# Editing an antibody Fv against the archaeal mRNA interferase RelE/StbE

Target, RelE/StbE: MSYSLFISSECKKEIKKLTRKNVQLENILEKKIKDILENPTRFKPLRNELAGHYRVHIMTSFVLIFTVDLEERTVSLVHFSHHDDAYKR

Starting Fv, with heavy (HC) and light (LC) chains each numbered sequentially: VH: QVQLVESGPGRVKPSQTLSLTCTVSGDSNSINYYDQNWIRQPAGKELEWIGRINLVGTTYYNPSLKSRVTISVDRSKNEFSLTLNSVTAADTAVYFCGRSRLFYPIDYWGQGTLVTVSS VL: AIQMTQSPSTLSASVGDRVTITCRASQDIDDDLAWYQQKPGKAPKLLIYDASSLQSGVPTRFSGSGSGTEFTLTISSLQPDDFASYYCQQYDDLSTFGRGTKVEIK

Co-folded model of the target and the binder:
Amino acid sequence: MSYSLFISSECKKEIKKLTRKNVQLENILEKKIKDILENPTRFKPLRNELAGHYRVHIMTSFVLIFTVDLEERTVSLVHFSHHDDAYKR
Amino acid sequence: QVQLVESGPGRVKPSQTLSLTCTVSGDSNSINYYDQNWIRQPAGKELEWIGRINLVGTTYYNPSLKSRVTISVDRSKNEFSLTLNSVTAADTAVYFCGRSRLFYPIDYWGQGTLVTVSS
Amino acid sequence: AIQMTQSPSTLSASVGDRVTITCRASQDIDDDLAWYQQKPGKAPKLLIYDASSLQSGVPTRFSGSGSGTEFTLTISSLQPDDFASYYCQQYDDLSTFGRGTKVEIK
């Protein structure tokens, strides 16, 4: 692993809420986070209001939003939600 | 129903390497879906978290021990291990293994094993 | 590293007493705090997680409160089985335990 991981307090709460009774989702999420940390720039960045952010789908139903700081080599998890809620405020 | 059992030598000589294994049983999915922790407690003293390894192999260590500690997992054996290098008498403690979910505290502990560091 | 200051270190109480134990974190840890009970020669047992959530199988006389930097474990009516040591643990960044509180019979 070459990147450090940061998870915002809000994102941590979102993950805890959505995975509490879904251990399979938690497992898949952790595996995806590992893939991101190994090579975060292989993911396509978002545009417009979310410029500088990246998106990856988890189990087709969930979305993880993150940012990458190349200089500090840090991936920051910003948002995790169900696909239907992903871009709501 | 999950059980964690620590095993290893009860005595280690100073400057040598302490090696412990935790065997996970009673829930074959525990080692695949949970973080695995090591904790120690000197006799009559505070609990000290040593570190953890998450379900994808990422390790996190107590900064005071990081230079000497390694945690690893063997999923095919339902085991995870602690290695602590260059031990001294200050490393004499009961060692516990424990499991946790991501962002949750340790919910199951092993019964602990005493390791004495002495000549 | 996040430091946990637990008080008191020792508490003398009688059966039926209301017991309060506190932990203070050196920085905001949101609600990432757990409480454990430990009896001599035994492993710790999880009582409370996420500051106030009661672990399954734990008697309702145990409760936790707080967020941010200050947290409290309360035993509403102390029972004979509750004479033990109690520890808080933060799990917001790495993990740190408090130094413990020994609850003794008065």
């Amino acid at each position: 692993m070459s990147y450090s991981l940061f998870i915002s307090s809000e994102c941590k709460k979102e993950i805890k809420k959505l995975t509490r009774k879904n251990v399979q989702l938690e497992n898949i999420l952790e595996k995806k986070i590992k893939d991101i940390l190994e090579n975060p720039t292989r993911f396509k960045p978002l545009r417009n209001e979310l410029a500088g952010h990246y998106r990856v789908h988890i189990m087709t139903s969930f979305v993880l939003i993150f940012t990458v700081d190349l200089e500090e080599r840090t991936v920051s998890l910003v948002h995790f939600s169900h696909h239907d809620d992903a871009y709501k405020r | 129903q999950v059980q964690l059992v620590e095993s290893g030598p009860g005595r280690v000589k100073p400057s040598q390497t302490l090696s412990l294994t935790c065997t996970v049983s009673g829930d074959s999915n525990s080692i695949n879906y949970y973080d695995q922790n090591w904790i120690r407690q000197p006799a009559g003293k505070e609990l000290e978290w040593i570190g953890r390894i998450n379900l994808v192999g990422t390790t996190y260590y107590n900064p005071s021990l990081k230079s000497r500690v390694t945690i690893s997992v063997d999923r095919s054996k339902n085991e995870f291990s602690l290695t602590l290098n260059s031990v001294t008498a200050a490393d004499t403690a009961v060692y516990f293994c424990g499991r946790s979910r991501l962002f949750y505290p340790i919910d199951y502990w092993g019964q602990g094993t005493l390791v004495t560091v002495s000549s | 590293a996040i430091q946990m200051t637990q008080s008191p270190s020792t508490l003398s109480a009688s059966v039926g007493d209301r017991v309060t134990i506190t932990c203070r974190a050196s920085q905001d840890i949101d609600d990432d705090l757990a409480w454990y009970q430990q009896k001599p020669g035994k492993a710790p047992k999880l009582l409370i997680y996420d500051a106030s959530s009661l672990q399954s199988g734990v008697p309702t006389r145990f409760s936790g409160s707080g967020s941010g930097t200050e947290f409290t474990l309360t035993i509403s009516s102390l029972q004979p089985d509750d004479f033990a040591s109690y520890y808080c643990q933060q799990y917001d960044d790495l993990s740190t335990f408090g130094r413990g509180t020994k609850v003794e019979i008065k």

All structures and binding outcomes here were predicted rather than measured.

## 1. HC R101N + Y104W

In CDR-H3, HC Arg101 formed a salt bridge with target Glu26 and hydrogen-bonded to the backbone of Thr19 and Arg20, while HC Tyr104 rested against target Lys16. With both edits adopted, the Fv was predicted to bind more loosely. No reliable pose emerged. Asparagine lacks arginine's reach and charge, a plausible cause, though the bulkier tryptophan may have contributed.

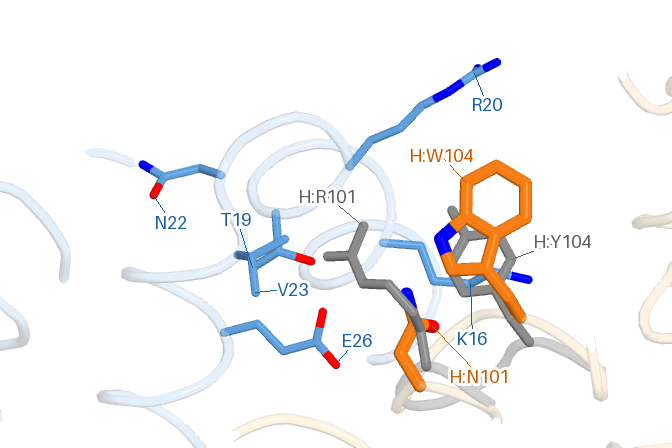
HC R101N + Y104W on the earlier pose near target Lys16, Thr19, Arg20 and Glu26, with old side chains gray, new ones orange and target residues blue. Only one of the repeated predictions is pictured each time, with dashes for its possible hydrogen bonds; a bond that most other predictions lack is treated as absent in the text.

## 2. HC L55N + LC D32E

HC Leu55 (CDR-H2) packed against target Asn27 and Glu30, and LC Asp32 (CDR-L1) paired with target Lys12 and Lys16. In the modelled complex, the change enhanced affinity and became the current lead. HC Asn55 kept the packing, perhaps suiting these polar neighbours better, while LC Glu32 bridged only to Lys16. Elsewhere, the HC Asn32 backbone gained a hydrogen bond to Asn27, and LC Asp30 lost its bond to target Ser9.

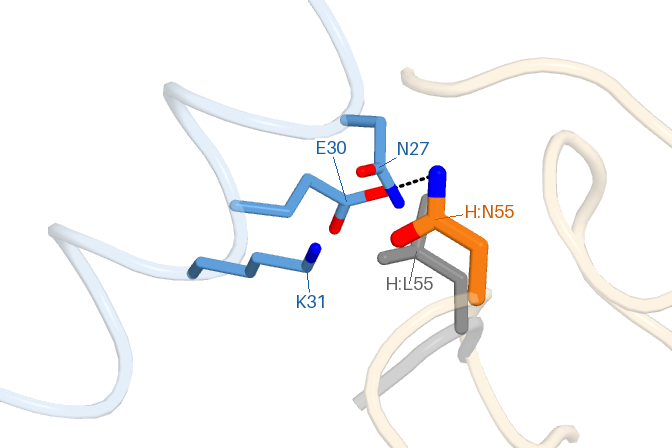
HC L55N beside target Asn27, Glu30 and Lys31.

## 3. HC T58E + R101H

HC Thr58 grazed target Lys34, and HC Arg101 held Glu26 and the nearby target backbone. The variant was expected to show far weaker binding than the current lead. HC Glu58 packed against Lys34, but HC His101 made only a hydrogen bond to Glu26. The shorter, mostly neutral histidine probably could not replace arginine's network.

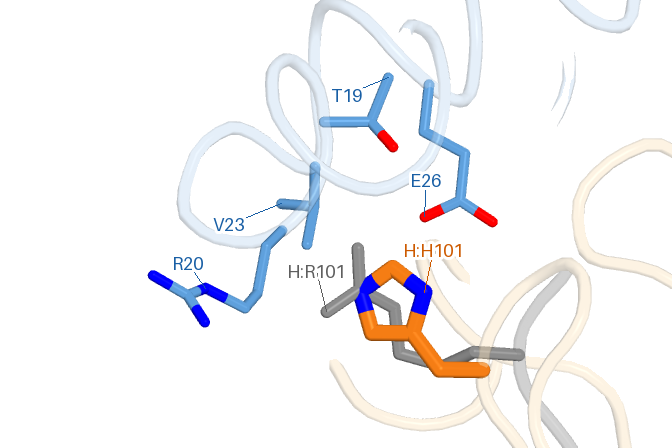
HC R101H among target Thr19, Arg20, Val23 and Glu26.

## 4. HC D35R + F103L

HC Asp35 (CDR-H1) sat near the like-charged target Glu30, and HC Phe103 covered target Ile7, Lys12, Ile15 and Lys16. The computed effect was favorable for binding, and both edits joined the current lead. HC Arg35 only brushed Glu30, and HC Leu103 no longer reached Ile7. Relief of charge repulsion was a likely explanation, although HC Asn55 also gained a hydrogen bond to target Asn27.

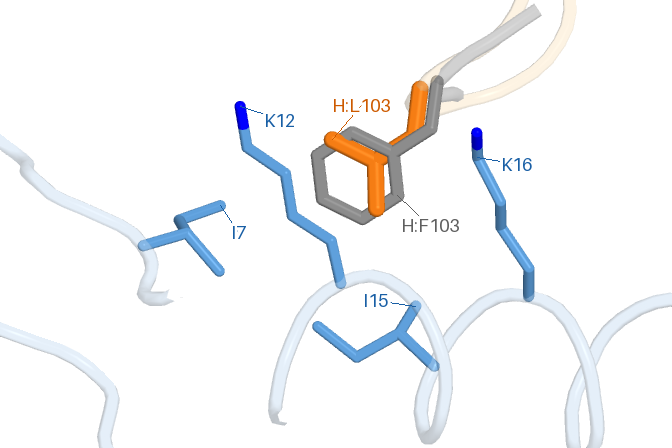
HC F103L against target Ile7, Lys12, Ile15 and Lys16.

## 5. HC V56T + R101Q

HC Val56 lay against target Glu30, Lys31 and Lys34, its backbone bonded to Lys34, while HC Arg101 engaged target Thr19 and Glu26. Once edited, the Fv was predicted to bind far more loosely, and it had no dependable pose. Threonine resembles valine in shape, so suspicion fell on the loss of arginine's charge.

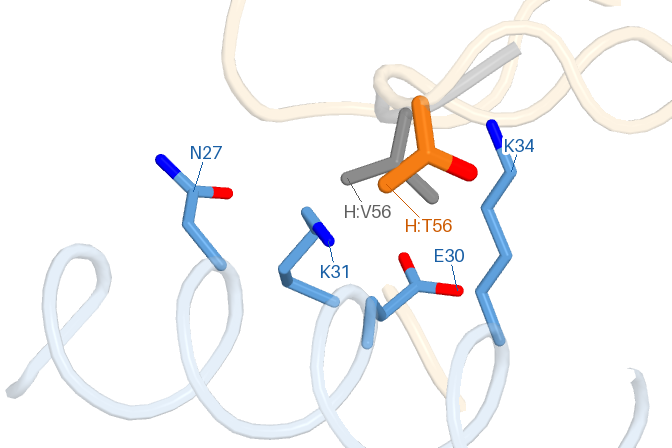
HC V56T on the earlier pose near target Asn27, Glu30, Lys31 and Lys34.

## 6. HC R35N + L103F

HC Arg35 skimmed target Glu30, and HC Leu103 contacted target Lys12, Ile15 and Lys16. The change was roughly neutral for predicted affinity, so the current lead stayed. HC Asn35 also skimmed Glu30, and HC Phe103 regained Ile7. This variant differed from the step 2 design only in having Asn for Asp at HC 35, suggesting that removing the acid explained the gain in step 4.

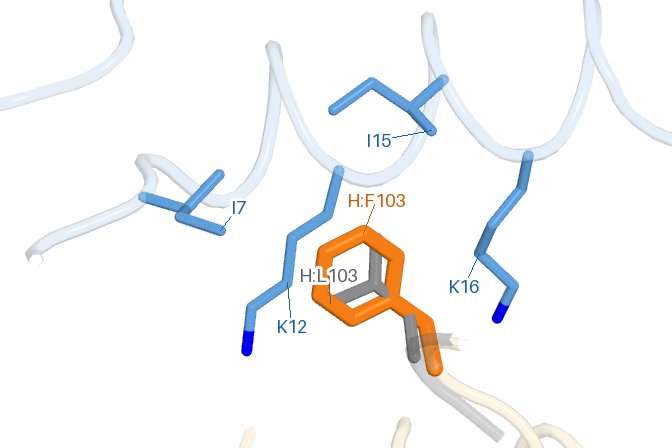
HC L103F against target Ile7, Lys12, Ile15 and Lys16.

## 7. HC N54Y + L103E

HC Asn54 hydrogen-bonded to target Glu30, and HC Leu103 lay on Ile15 between the target's lysines. Binding was expected to be far weaker than the current lead's. No trustworthy pose resulted. Tyrosine may have crowded Glu30, and glutamate may have suited the hydrophobic patch poorly despite the flanking positive charges.

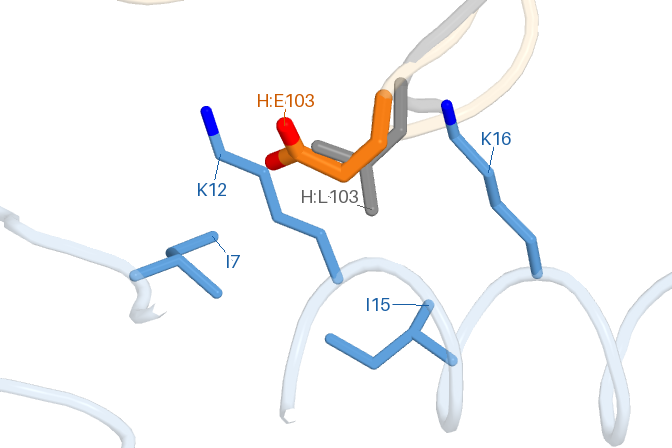
HC L103E near target Ile7, Lys12, Ile15 and Lys16.

## 8. HC Y33F + LC D50N

HC Tyr33 packed against target Val23 and Asn27, and LC Asp50 (CDR-L2) formed a salt bridge with target Lys16. The computed effect was strongly unfavorable, leaving the pose uncertain. Both edits preserved shape, but one removed a hydroxyl and the other a charge. Since the tyrosine had only been packing, the charge seemed the likelier loss.

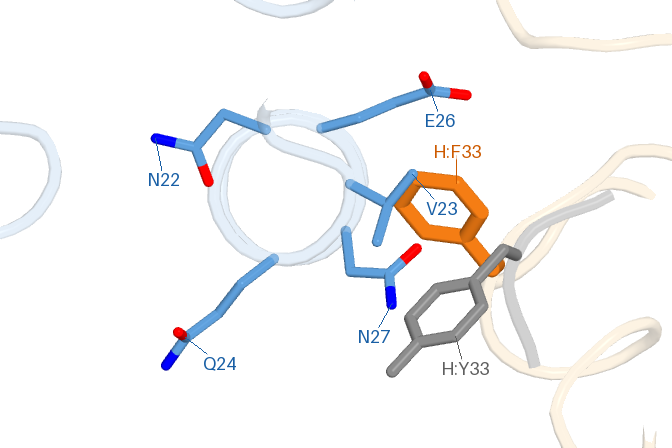
HC Y33F on the earlier pose near target Val23, Glu26 and Asn27.

## 9. HC R35Y + N55L

HC Arg35 lightly touched target Glu30, and HC Asn55 hydrogen-bonded to target Asn27. With these edits, the Fv was modelled to bind far more loosely. HC Tyr35 packed against and bonded to Glu30, but HC Asn54 lost its packing there, and HC Leu55 could not bond to Asn27. The new contacts apparently did not repay the disturbance to CDR-H2.

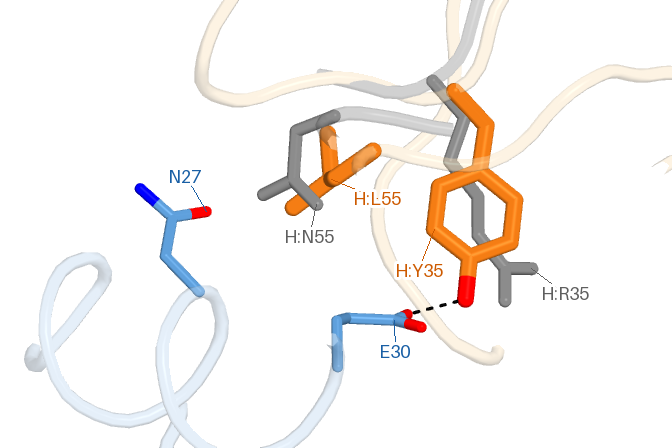
HC N55L + R35Y beside target Asn27 and Glu30.

## 10. LC E32K + D50T

LC Glu32 and LC Asp50 both paired with target Lys16, and the glutamate also touched Lys12. The change sharply reduced predicted affinity. No convincing pose was found. Removing these acids while adding a lysine probably turned attraction to this basic patch into repulsion.

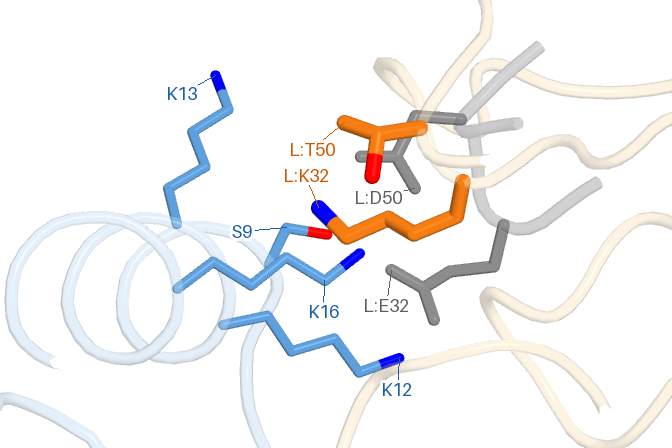
LC E32K + D50T near target Ser9, Lys12, Lys13 and Lys16.

## 11. HC L103W + LC D50G

HC Leu103 packed on target Lys12, Ile15 and Lys16, and LC Asp50 bridged to Lys16. The variant was expected to bind more weakly than the current lead. HC Trp103 extended to target Ile7, whereas LC Gly50 made no lasting contact. Extra packing seemingly failed to offset the missing salt bridge.

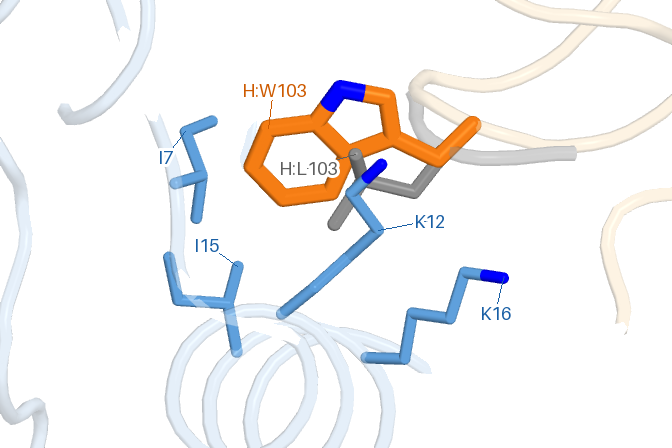
HC L103W against target Ile7, Lys12, Ile15 and Lys16.

## 12. HC T58S + LC D30E

HC Thr58 grazed target Lys34, and LC Asp30 hydrogen-bonded to target Ser9. The computed effect was about neutral, and neither edit was kept. HC Ser58 remained peripheral, while LC Glu30 retained Ser9 and added a salt bridge to target Lys12. That lysine already had an acidic partner, so another may have added little.

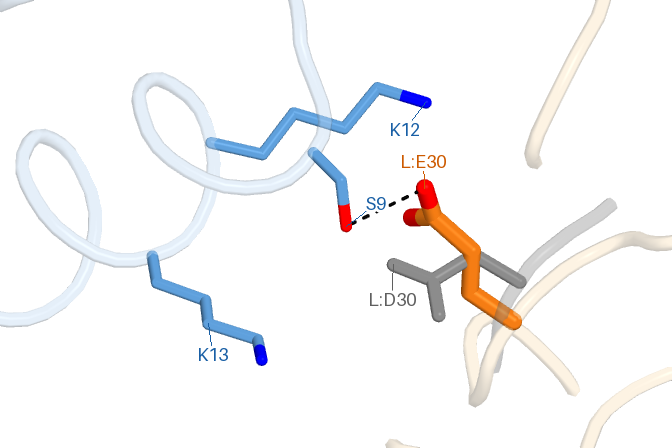
LC D30E near target Ser9, Lys12 and Lys13.

## 13. HC Y33K + V56T

HC Tyr33 rested on target Val23 and Asn27, and HC Val56 on target Glu30, Lys31 and Lys34. With both replaced, the Fv was predicted to bind more tightly and became the current lead. The new residues kept those contacts. HC Tyr34 gained Val23 and LC Asp30 bridged to target Lys12, while LC Glu32 lost its bridge to Lys16. These shifts did not clearly explain the gain, but tolerance of threonine pointed further toward R101Q in step 5.

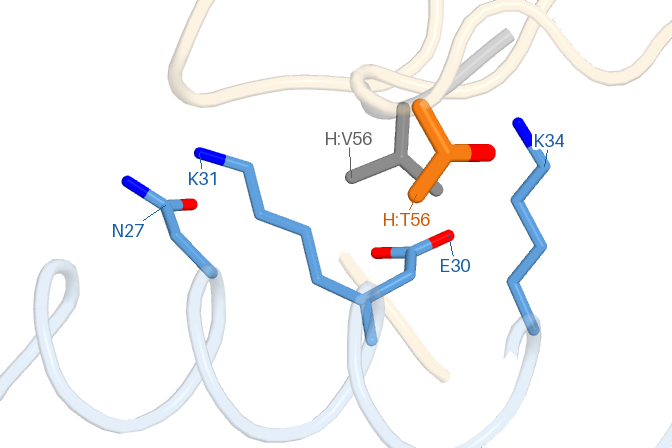
HC V56T beside target Asn27, Glu30, Lys31 and Lys34.

## 14. HC R35S + LC E32N

In the current lead, HC Arg35 formed a salt bridge with target Glu30, and LC Glu32 with target Lys12. The change greatly reduced modelled affinity. HC Ser35 lost contact, LC Asn32 merely packed against Lys12, and HC Thr56 lost target Glu30 and Lys31. Breaking both charge pairs probably loosened the interface.

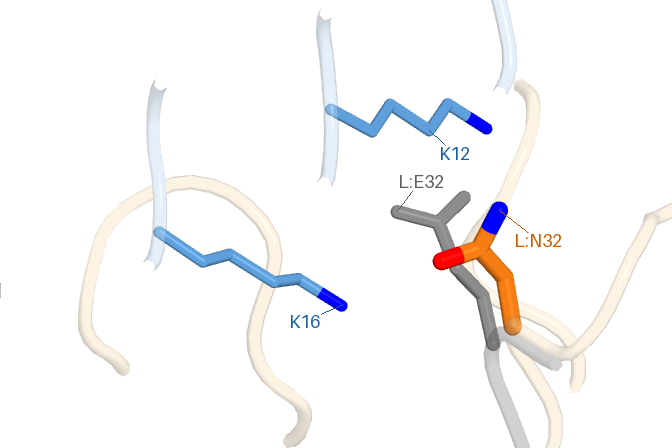
LC E32N near target Lys12 and Lys16.

## 15. HC T56S + L103V

HC Thr56 contacted target Glu30, Lys31 and Lys34, and HC Leu103 covered target Lys12, Ile15 and Lys16. Binding was expected to be far weaker than the current lead's. HC Ser56 kept its contacts, but HC Val103 reached only Lys16, suggesting that valine was too short for this patch.

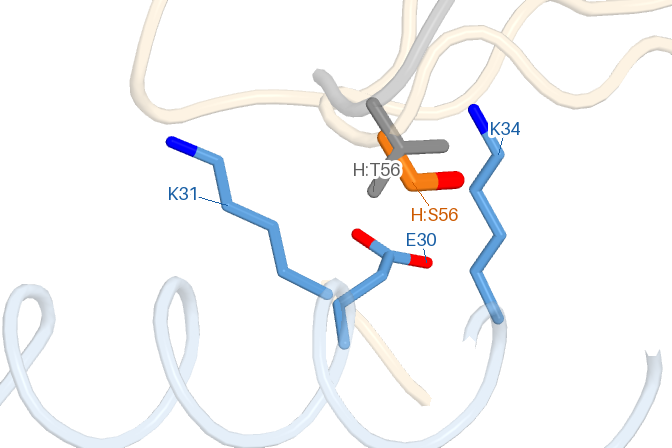
HC T56S beside target Glu30, Lys31 and Lys34.

## What the predictions favor

The best design came from step 13, carrying HC Y33K + D35R + L55N + V56T + F103L and LC D32E. It was predicted to bind far better than the start, with a confidently modelled interface.

Final sequence: VH: QVQLVESGPGRVKPSQTLSLTCTVSGDSNSINKYRQNWIRQPAGKELEWIGRINNTGTTYYNPSLKSRVTISVDRSKNEFSLTLNSVTAADTAVYFCGRSRLLYPIDYWGQGTLVTVSS VL: AIQMTQSPSTLSASVGDRVTITCRASQDIDDELAWYQQKPGKAPKLLIYDASSLQSGVPTRFSGSGSGTEFTLTISSLQPDDFASYYCQQYDDLSTFGRGTKVEIK

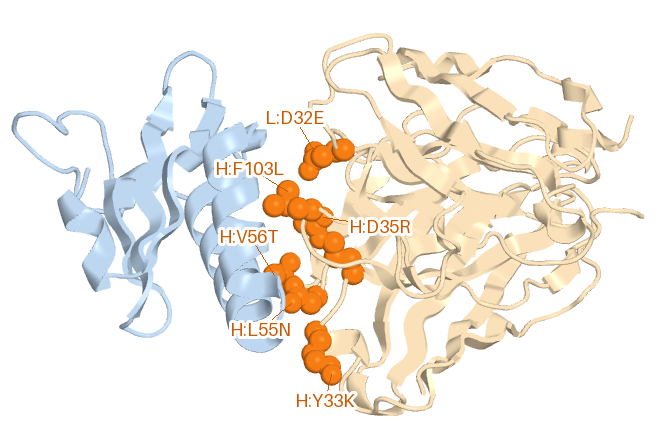
The final complex, with the target pale blue, the binder pale orange and changed side chains as orange spheres.

Because edits came in pairs, most individual preferences remained inferences. The predictions favored acids at LC 30, 32, 50 and 92 facing target Lys12 and Lys16, and arginine at HC 101 to span target Glu26 and the Thr19–Arg20 backbone. HC 103 suited leucine or phenylalanine over target Ile15. Around target Asn27, Glu30 and Lys34, they favored compact polar residues at HC 54–56 and arginine at HC 35, with lysine at HC 33 beside target Val23.

They argued against an acid at HC 35, a short or charged residue at HC 103, replacing HC Arg101, and removing the LC acids that face the target's lysines.